# Fitting a minibinder to nucleoside 2-deoxyribosyltransferase

How can a small protein grip a surface that is both greasy and charged? This site on nucleoside 2-deoxyribosyltransferase from Pseudomonadota mixes hydrophobic side chains with aspartates and polar loop backbone. The structures and binding changes described here are computational predictions, not observations.

Target: MKTVYLAGPEVFLPDAIAVGAAKKDICARHGLTGLFPLDNVLDLAGLSPPEAGRAIFRANIALMRAADMVIANLTPFRGPGCDPGTAFEVGFMHALGKPVFAYANTALGHADRVAAFCGGTLERRADGRLIDREGLEVEDFGLIDNLMLDGAALDSGGFVSGPVDPTRRFTDLSLFMRCVEMAADAGQPR

Starting binder, 88 residues: SEEDELLKELREYAENGDTDKYKFSSLMKRASKLAKKGDPRFKEELIKFMREMLNGGAASYFHKIVLLSFLRVYLGLEVDDDFFKEDR

Predicted starting complex, target first:
């Protein structure tokens, strides 16, 4: 049975445990085992917060090394980009040569999200460059997120995005389920 | 008893909305030592407290992962959907 590391900002949700359980259940129904970061069996009792953080990091590294693939929730988190911990995990799994399946619960491409973050205004220069309020060029390759993330996913598992009800931005699992279906199909022996 | 004093401190921590992570870590260390004594009433009360704290919606990521890890390591529980179901 193939194992899937479940990367994303869901650990920060009020209902993180329930969402993690729902993701694992979707994986199981498709013949996959989901590994959710809150499922670590670590002795954290008595560790200081920094010590606990480092222990969790090492445990998540071990989970990713054991997993066959990653499904990454790259939904914009605390700004126009995804959760940076999730971006790290995508890069780590890509470096291990493992397939990256990604999704984002948004209809907006990267440049549009930067524009929205900057109050809806970006300057398009005569030379074609798109400039933000600080005078910094905005990446504009027609991709969902940063080209490093899109590339890791598109060269392996794939990347799906689309609109969801804003009240369920992090809890809508329809695109996650699409990623699970893609991952289950890719793992089928012939 | 030492068990009753710890349970009181844990409940005060939660009731007061205390967020001090170093204090919580110290409380969990004491809980781990006392849990090893095997008192079934203490174990039952710890499980009740931890379920309530996890269900409360106010627990931070740090508090959640420490509580879940404690339930698994020291109390031998599989923490699934059934763990959170109320019997009322």
């Amino acid at each position: 049975m193939k194992t899937v590391y479940l990367a994303g900002p869901e650990v920060f949700l009020p209902d993180a445990i329930a969402v993690g359980a729902a993701k694992k259940d979707i994986c199981a129904r498709h013949g996959l085992t989901g590994l959710f970061p809150l499922d670590n069996v670590l002795d954290l009792a008595g560790l200081s917060p920094p010590e606990a953080g480092r222990a969790i990091f090492r445990a998540n590294i071990a989970l990713m090394r054991a997993a066959d693939m990653v499904i990454a929730n790259l939904t914009p988190f605390r700004g126009p980009g995804c959760d940076p911990g999730t971006a790290f995990e995508v890069g780590f799994m890509h470096a291990l040569g493992k397939p990256v399946f990604a999704y984002a619960n948004t209809a907006l491409g990267h440049a549009d999200r930067v524009a929205a973050f900057c109050g809806g205004t970006l300057e398009r220069r005569a030379d074609g460059r798109l400039i933000d309020r600080e005078g910094l060029e905005v990446e504009d390759f027609g991709l969902i997120d940063n080209l490093m993330l899109d590339g890791a996913a598109l060269d392996s598992g794939g990347f799906v995005s689309g609109p969801v009800d804003p009240t369920r931005r992090f809890t809508d699992l329809s695109l996650f389920m699409r990623c699970v279906e893609m991952a289950a199909d890719a793992g089928q022996p012939r | 008893s030492e068990e009753d004093e710890l349970l009181k401190e844990l409940r005060e921590y939660a009731e007061n909305g205390d967020t001090d992570k170093y204090k919580f870590s110290s409380l969990m260390k004491r809980a781990s030592k006392l849990a090893k004594k095997g008192d079934p009433r203490f174990k039952e009360e710890l499980i009740k407290f931890m379920r309530e704290m996890l269900n409360g919606g106010a627990a931070s990521y740090f508090h959640k992962i420490v509580l879940l890890s404690f339930l698994r390591v020291y109390l031998g529980l599989e923490v699934d959907d059934d763990f959170f179901k109320e019997d009322r």

Each mutant is compared with the parent sequence, the best design so far, which changes only when mutations are carried forward. Target residues are labelled as such; all others are the binder's.

## Tyr61Met, Lys64Gly, Arg72Tyr

On helix 4, Tyr61 touches target Val11, Phe12 and Leu38. Lys64 and Arg72 hydrogen-bond to target backbone, and Arg72 pairs with target Asp39. Are these mutations a help or a hindrance?

Prediction: A major hindrance. No reliable pose emerges, perhaps because several anchors disappear together.

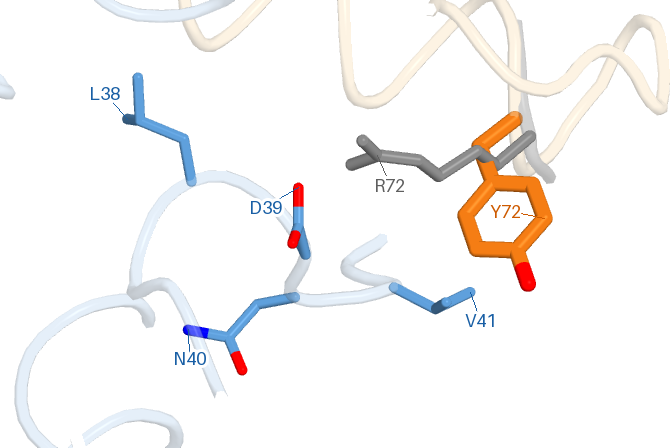
Arg72Tyr (old side chain gray, new orange) with target residues Leu38 to Val41 (blue). Here and below, any dashes link polar atoms that lie close in one sampled model; the text follows the consensus of the predictions, so the two can differ.

## Tyr61Lys, Phe62Ile, Ser69Thr

Along helix 4 from Tyr61, Phe62 meets target Pro49 and Ala52, and Ser69 meets target Leu44. Is this mutant a worse binder than the parent sequence?

Prediction: Yes, far worse. Its placement is uncertain; charged lysine may suit Tyr61's hydrophobic patch poorly.

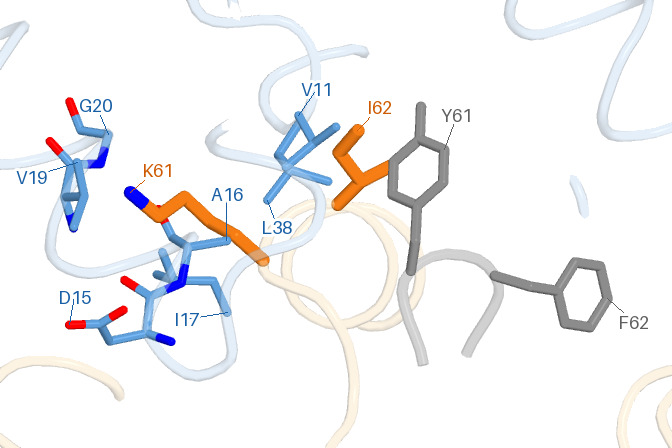
Tyr61Lys and Phe62Ile, overlaid on the parent's pose, with target residues including Val11, Ile17 and Leu38.

## Tyr61Ile, Tyr74Met

Tyr61 covers its hydrophobic patch, while Tyr74, on the same helix, hydrogen-bonds to target Asp43. Is replacing both a gain or a loss?

Prediction: A loss. Ile61 misses target Leu38, and Met74 only grazes target Asp43. Hydrophobicity alone apparently cannot replace tyrosine's reach and hydroxyl.

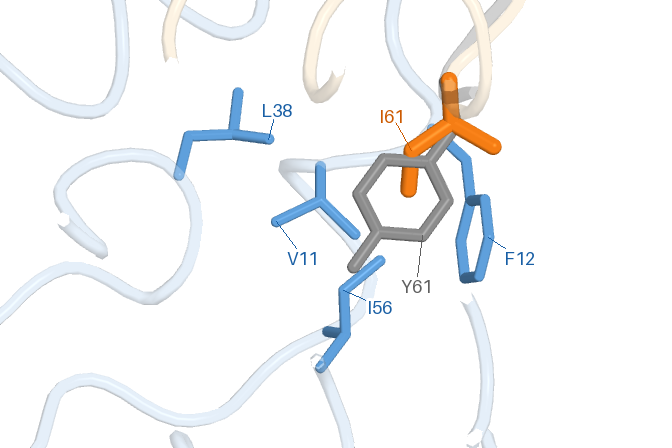
Tyr61Ile with target Val11, Phe12, Leu38 and Ile56.

## Lys29Gln, Arg72Ser

Lys29, on helix 2, touches target Gly46; Arg72 bonds to target Leu38, Asp39 and Asn40. Does this pair make a better or a worse binder?

Prediction: A worse binder. Gln29 keeps its contact, but short Ser72 reaches only target Val41, so arginine's lost polar bonds are the likelier cause.

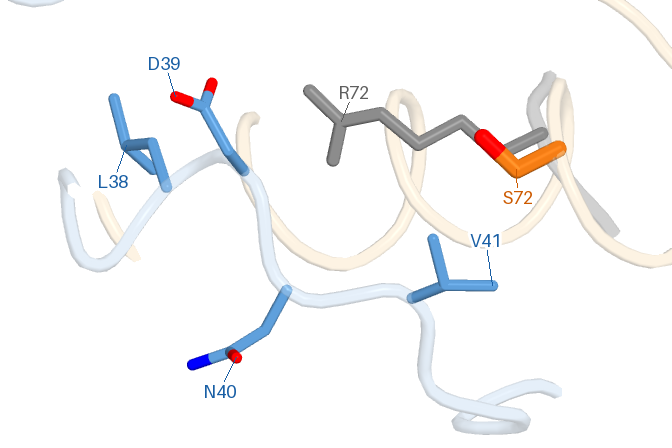
Arg72Ser with target residues Leu38 to Val41.

## Leu54Phe, Arg72Tyr, Phe84Met

Leu54, on helix 3, grazes target Ile17, which loop residue Phe84 also touches. Arg72 holds the stretch around target Asp39. Do these mutations improve or spoil binding?

Prediction: They tend to spoil it. Phe54 and Met84 both contact target Ile17, while Tyr72 retains only target Val41. The added packing seemingly cannot repay the missing polar bonds.

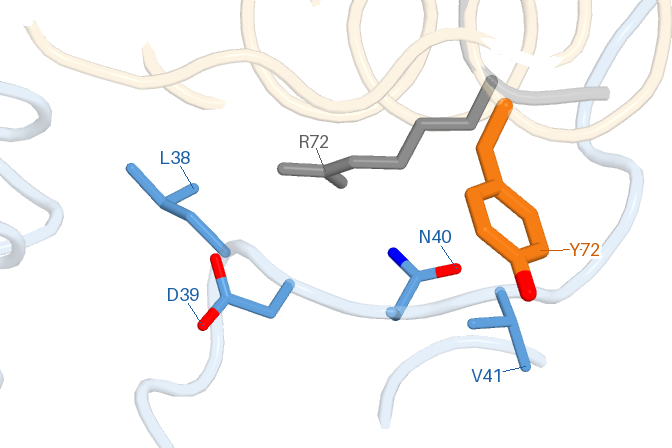
Arg72Tyr with target residues Leu38 to Val41.

## Gly57Ile, Tyr61Met, Ser69Val

Loop residue Gly57 brushes target Pro14, Tyr61 covers its patch, and Ser69 meets target Leu44. Do these mutations compromise binding?

Prediction: Yes, severely. With no dependable pose, contacts cannot explain it, though isoleucine may strain a loop built around glycine.

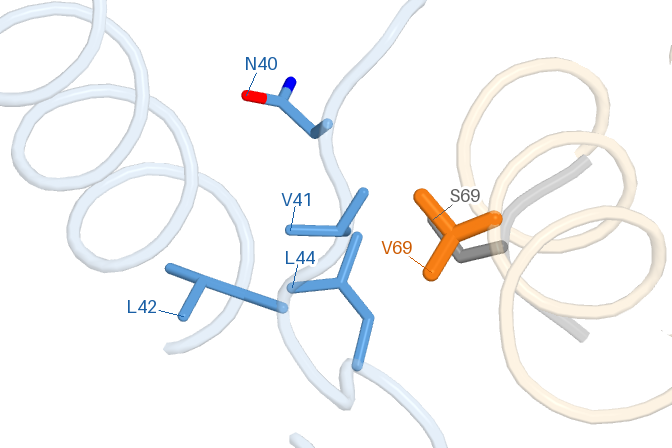
Ser69Val with target Asn40, Val41, Leu42 and Leu44.

## Met28Leu, Leu46Phe, Ser69Asn

Met28, on helix 2, touches target Ala45, and Ser69 touches target Leu44. Leu46, on helix 3, has no lasting target contact. A help, a hindrance, or neither?

Prediction: A help, and all three are carried forward. Asn69 keeps its contact and hydrogen-bonds to target Leu42's backbone, plausibly because its amide reaches farther than serine's hydroxyl. Leu28 loosens its contact and Phe46 stays off the interface, but either could contribute.

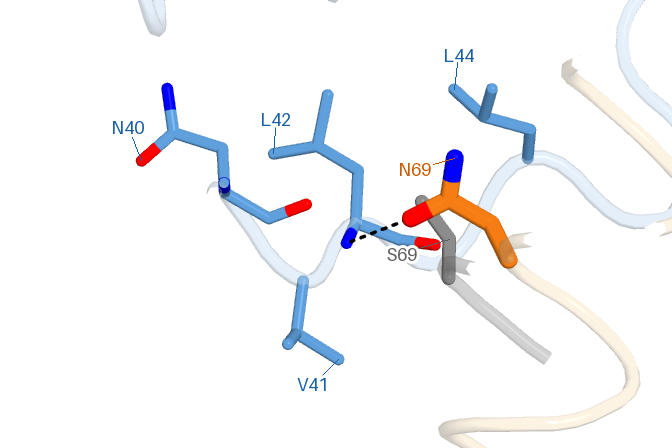
Ser69Asn with target Asn40, Val41, Leu42 and Leu44.

## Val73Lys, Glu86Lys

Val73, on helix 4, skims target residues Val41 to Asp43; loop residue Glu86 has no regular target partner. Is this mutant a worse binder?

Prediction: No, it should bind better, and it becomes the parent sequence. Lys73 lies against target Val41 and Asp43, and Tyr61 gains a hydrogen bond to target Val11's backbone. Both mutations add positive charge, which may suit this acidic site.

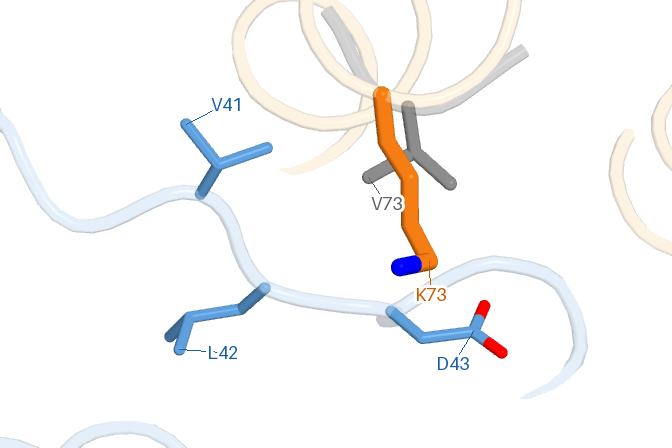
Val73Lys with target Val41, Leu42 and Asp43.

## Asp18Asn, Asp81Glu

Both positions lie in loops. Asp18 makes no lasting target contact; Asp81 hydrogen-bonds to the backbone of target Ala16, Ile17 and Ala18, near the like-charged target Asp15. A gain or a loss?

Prediction: A large loss. Neither new residue holds the target, and Lys85 loses its salt bridge to target Asp15. The binder's tail may shift, but neither mutation can be blamed alone.

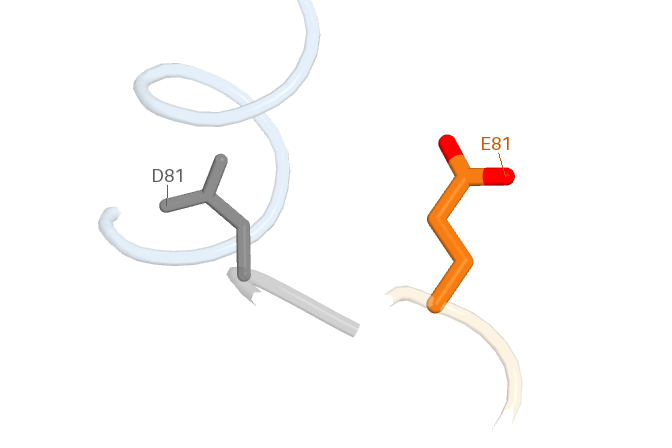
Asp81Glu, with the parent overlaid on the new pose and no target residue near enough to draw.

## Arg72Pro, Lys73Arg

Arg72 now bonds to target Leu38's backbone, and both it and Lys73 touch target Val41. Does replacing them make a better or a worse binder?

Prediction: A much worse binder. No trustworthy pose results; proline, lacking a backbone NH, probably disturbs helix 4.

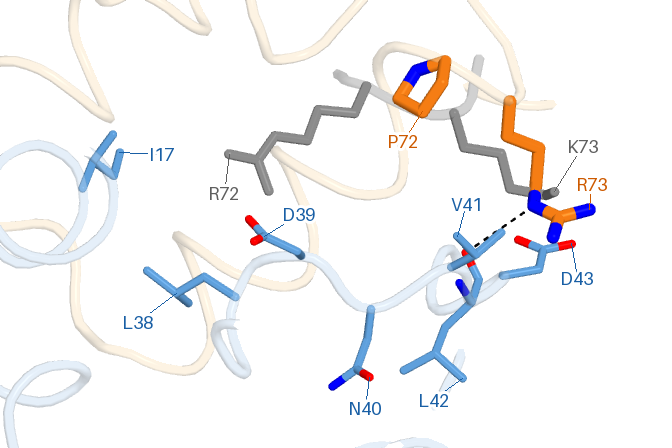
Arg72Pro and Lys73Arg with target Ile17 and Leu38 to Asp43.

## Tyr22Asp, Phe46Leu

Tyr22, on helix 2, rests on target Ser48 and Pro49; Phe46 is off the interface. Do these mutations improve or spoil binding?

Prediction: They spoil it badly. Asp22 scarcely reaches those partners, suggesting that a ring against proline matters. Leu46 makes no lasting target contact but could act through the fold.

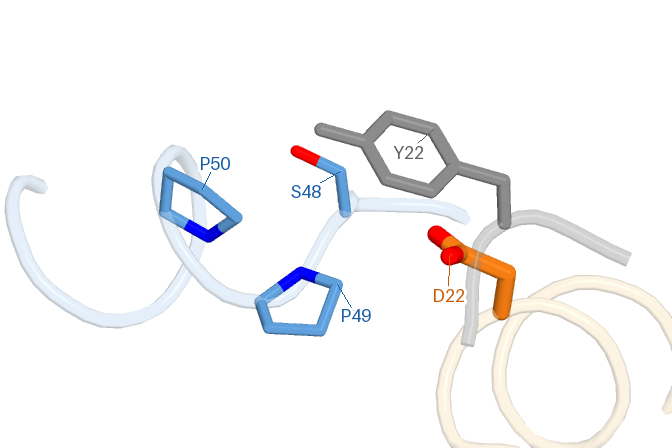
Tyr22Asp with target Ser48, Pro49 and Pro50.

## Ile65Met, Lys73Val

On helix 4, Ile65 meets target Ile56, and Lys73 meets target Val41 and Asp43. Does this pair compromise binding?

Prediction: Yes, greatly. Met65 adds target Leu38 and Leu44, but Val73 loses target Val41, and Ser25 and Tyr61 lose hydrogen bonds to target backbone. The extra packing may come with poorer seating.

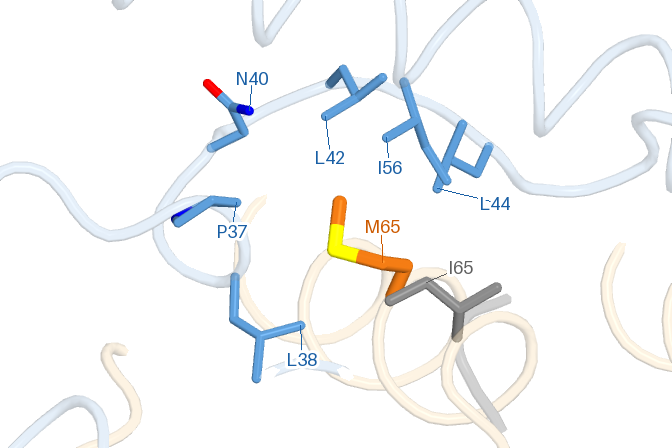
Ile65Met with target residues including Leu38, Leu44 and Ile56.

## Lys21Met, Ile65Met, Tyr74Trp

Lys21, on helix 2, touches target Pro49, Ile65 touches target Ile56, and Tyr74 bonds to target Asp43. A help or a hindrance?

Prediction: A serious hindrance. Met21 keeps its contact and Met65 adds target Leu38, while Trp74 touches target Asp43 without hydrogen bonding. Trading a polar bond for bulk may be costly.

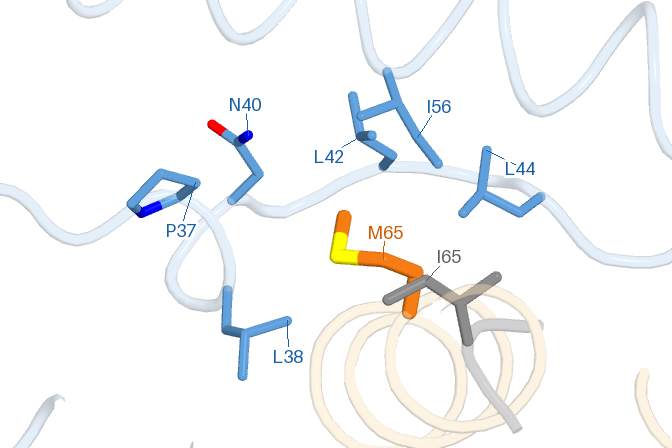
Ile65Met with target residues including Leu38 and Ile56.

## Val66Ile, Arg72Trp

Val66, on helix 4, meets target Leu44, while Arg72 holds target Leu38 and Val41. Is this mutant a worse binder?

Prediction: Yes, by a wide margin. Its pose is unresolved, though tryptophan's rigid bulk is plausibly a poor substitute for flexible arginine.

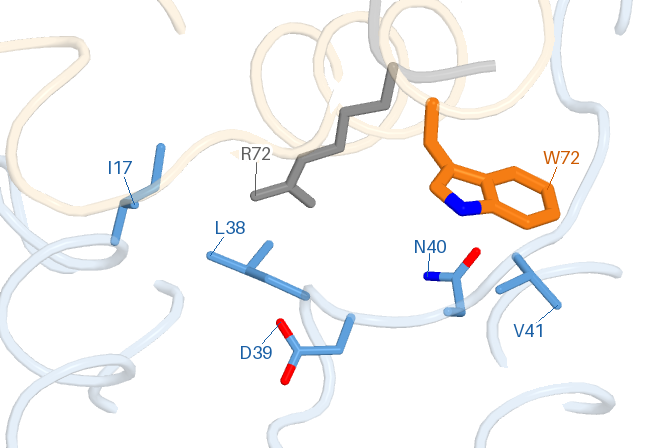
Arg72Trp with target Ile17 and Leu38 to Val41.

## Arg72Glu, Lys85His

Arg72 bonds to target Leu38's backbone; Lys85, in the tail, pairs with target Asp15. A gain or a loss?

Prediction: A heavy loss. Glu72 only brushes target Asn40 and Val41, and His85 loses the salt bridge. Removing positive charge near aspartates probably hurts.

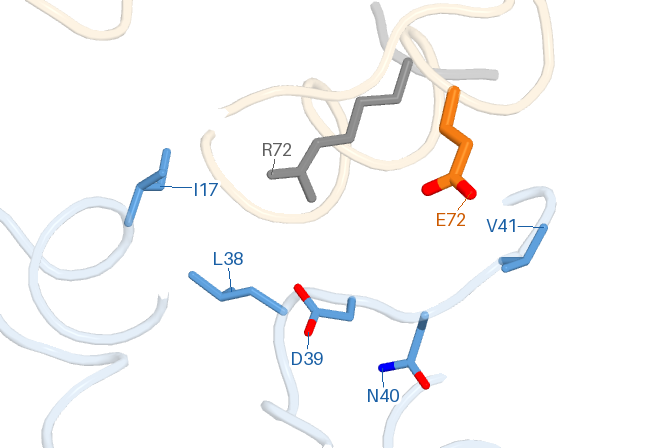
Arg72Glu with target Ile17 and Leu38 to Val41.

## Lys29His, Lys73Arg

Lys29 touches target Ala45 and Gly46; Lys73 touches target Val41 and Asp43. Is the result a better or a worse binder?

Prediction: A worse binder. Arg73 gains a salt bridge to target Asp43, but His29 loses target Ala45, Tyr74 packs less, and Tyr61 loses its hydrogen bond. These costs may outweigh the new pairing.

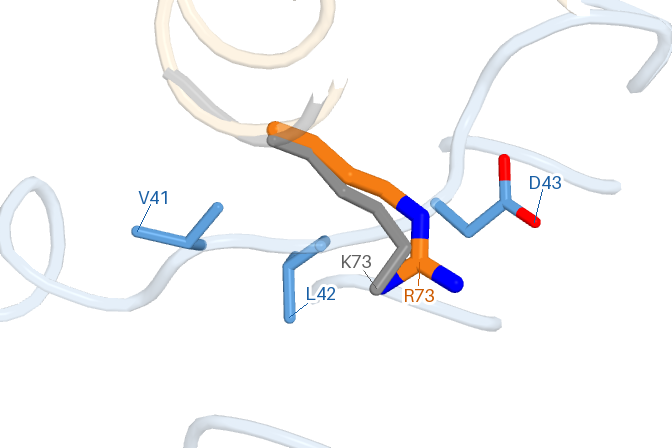
Lys73Arg with target Val41, Leu42 and Asp43.

## Leu71Ile, Asp81Glu

Leu71, on helix 4, has no lasting target contact; Asp81 bonds to target backbone beside target Asp15. Do these mutations improve or spoil binding?

Prediction: They tend to improve it, and both are carried forward. Ile71 stays off the interface, Glu81 touches target Ala18, Phe70 gains target Ala45, and Phe84 gains target Pro14. Asp81Glu fares badly alongside Asp18Asn, so the accompanying mutation matters; Ile71 may adjust how the helix sits.

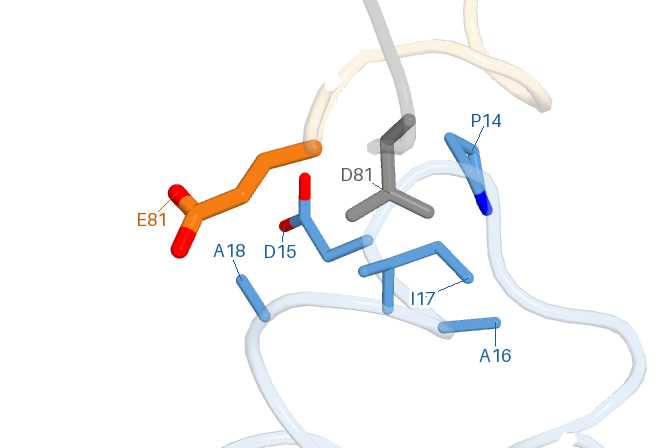
Asp81Glu with target residues Pro14 to Ala18.

## Tyr22Asp, Asn69Ser, Glu81Asp

Tyr22 rests on target Ser48 and Pro49, Asn69 bonds to target Leu42, and Glu81 touches target Ala18. Do these mutations compromise binding?

Prediction: Yes, sharply. Ser69 still packs but lacks the hydrogen bond, while Asp22 and Asp81 hardly reach their partners. All three side chains are shorter, which probably loosens the fit.

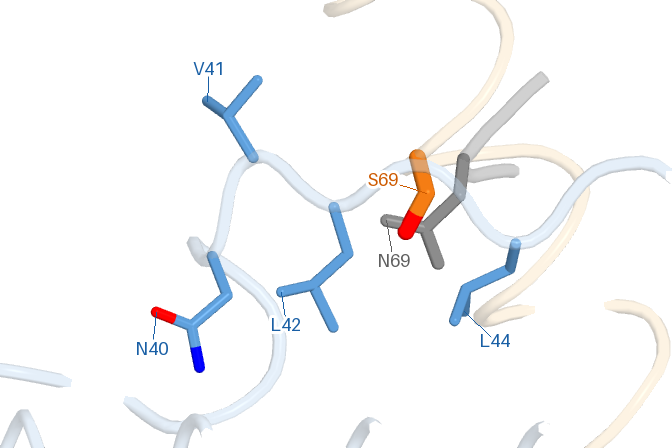
Asn69Ser with target Asn40, Val41, Leu42 and Leu44.

## What this target wants

The best design carries Met28Leu, Leu46Phe, Ser69Asn, Leu71Ile, Val73Lys, Asp81Glu and Glu86Lys. It is predicted to bind far better than the start, with a confidently modelled interface.

Final binder: SEEDELLKELREYAENGDTDKYKFSSLLKRASKLAKKGDPRFKEEFIKFMREMLNGGAASYFHKIVLLNFIRKYLGLEVDEDFFKKDR

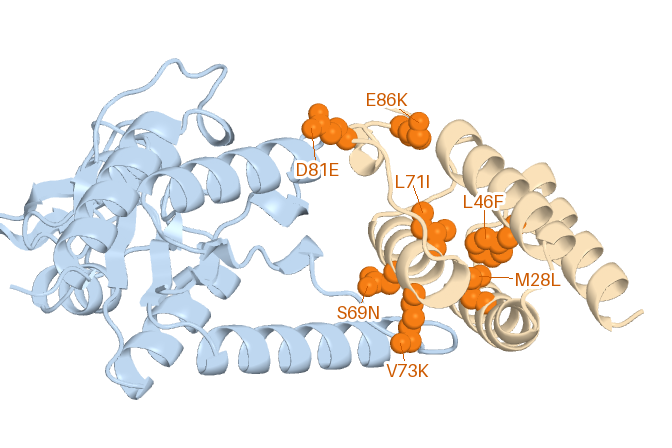
The final complex, with the target pale blue, the binder pale orange and mutated side chains as orange spheres.

Every mutant combines mutations, so lessons about single positions are inferences. The predictions favor aromatic rings on the hydrophobic patches: Tyr22 and Phe62 against target Pro49, Tyr61 against target Val11 and Phe12, and Phe84 around target Ile17.

They also favor side chains that hydrogen-bond to target backbone: Asn69 to target Leu42, Arg72 to target Leu38, and Tyr61 to target Val11. Near the acidic residues, they favor donors and positive charge, with Lys73 and Tyr74 at target Asp43 and Lys85 at target Asp15.

The predictions argue against replacing Tyr61, Arg72 or Tyr74, and against aspartate at binder position 22 or methionine at 65. Extra hydrophobic contact appears a poor trade when it costs well-placed hydrogen bonds.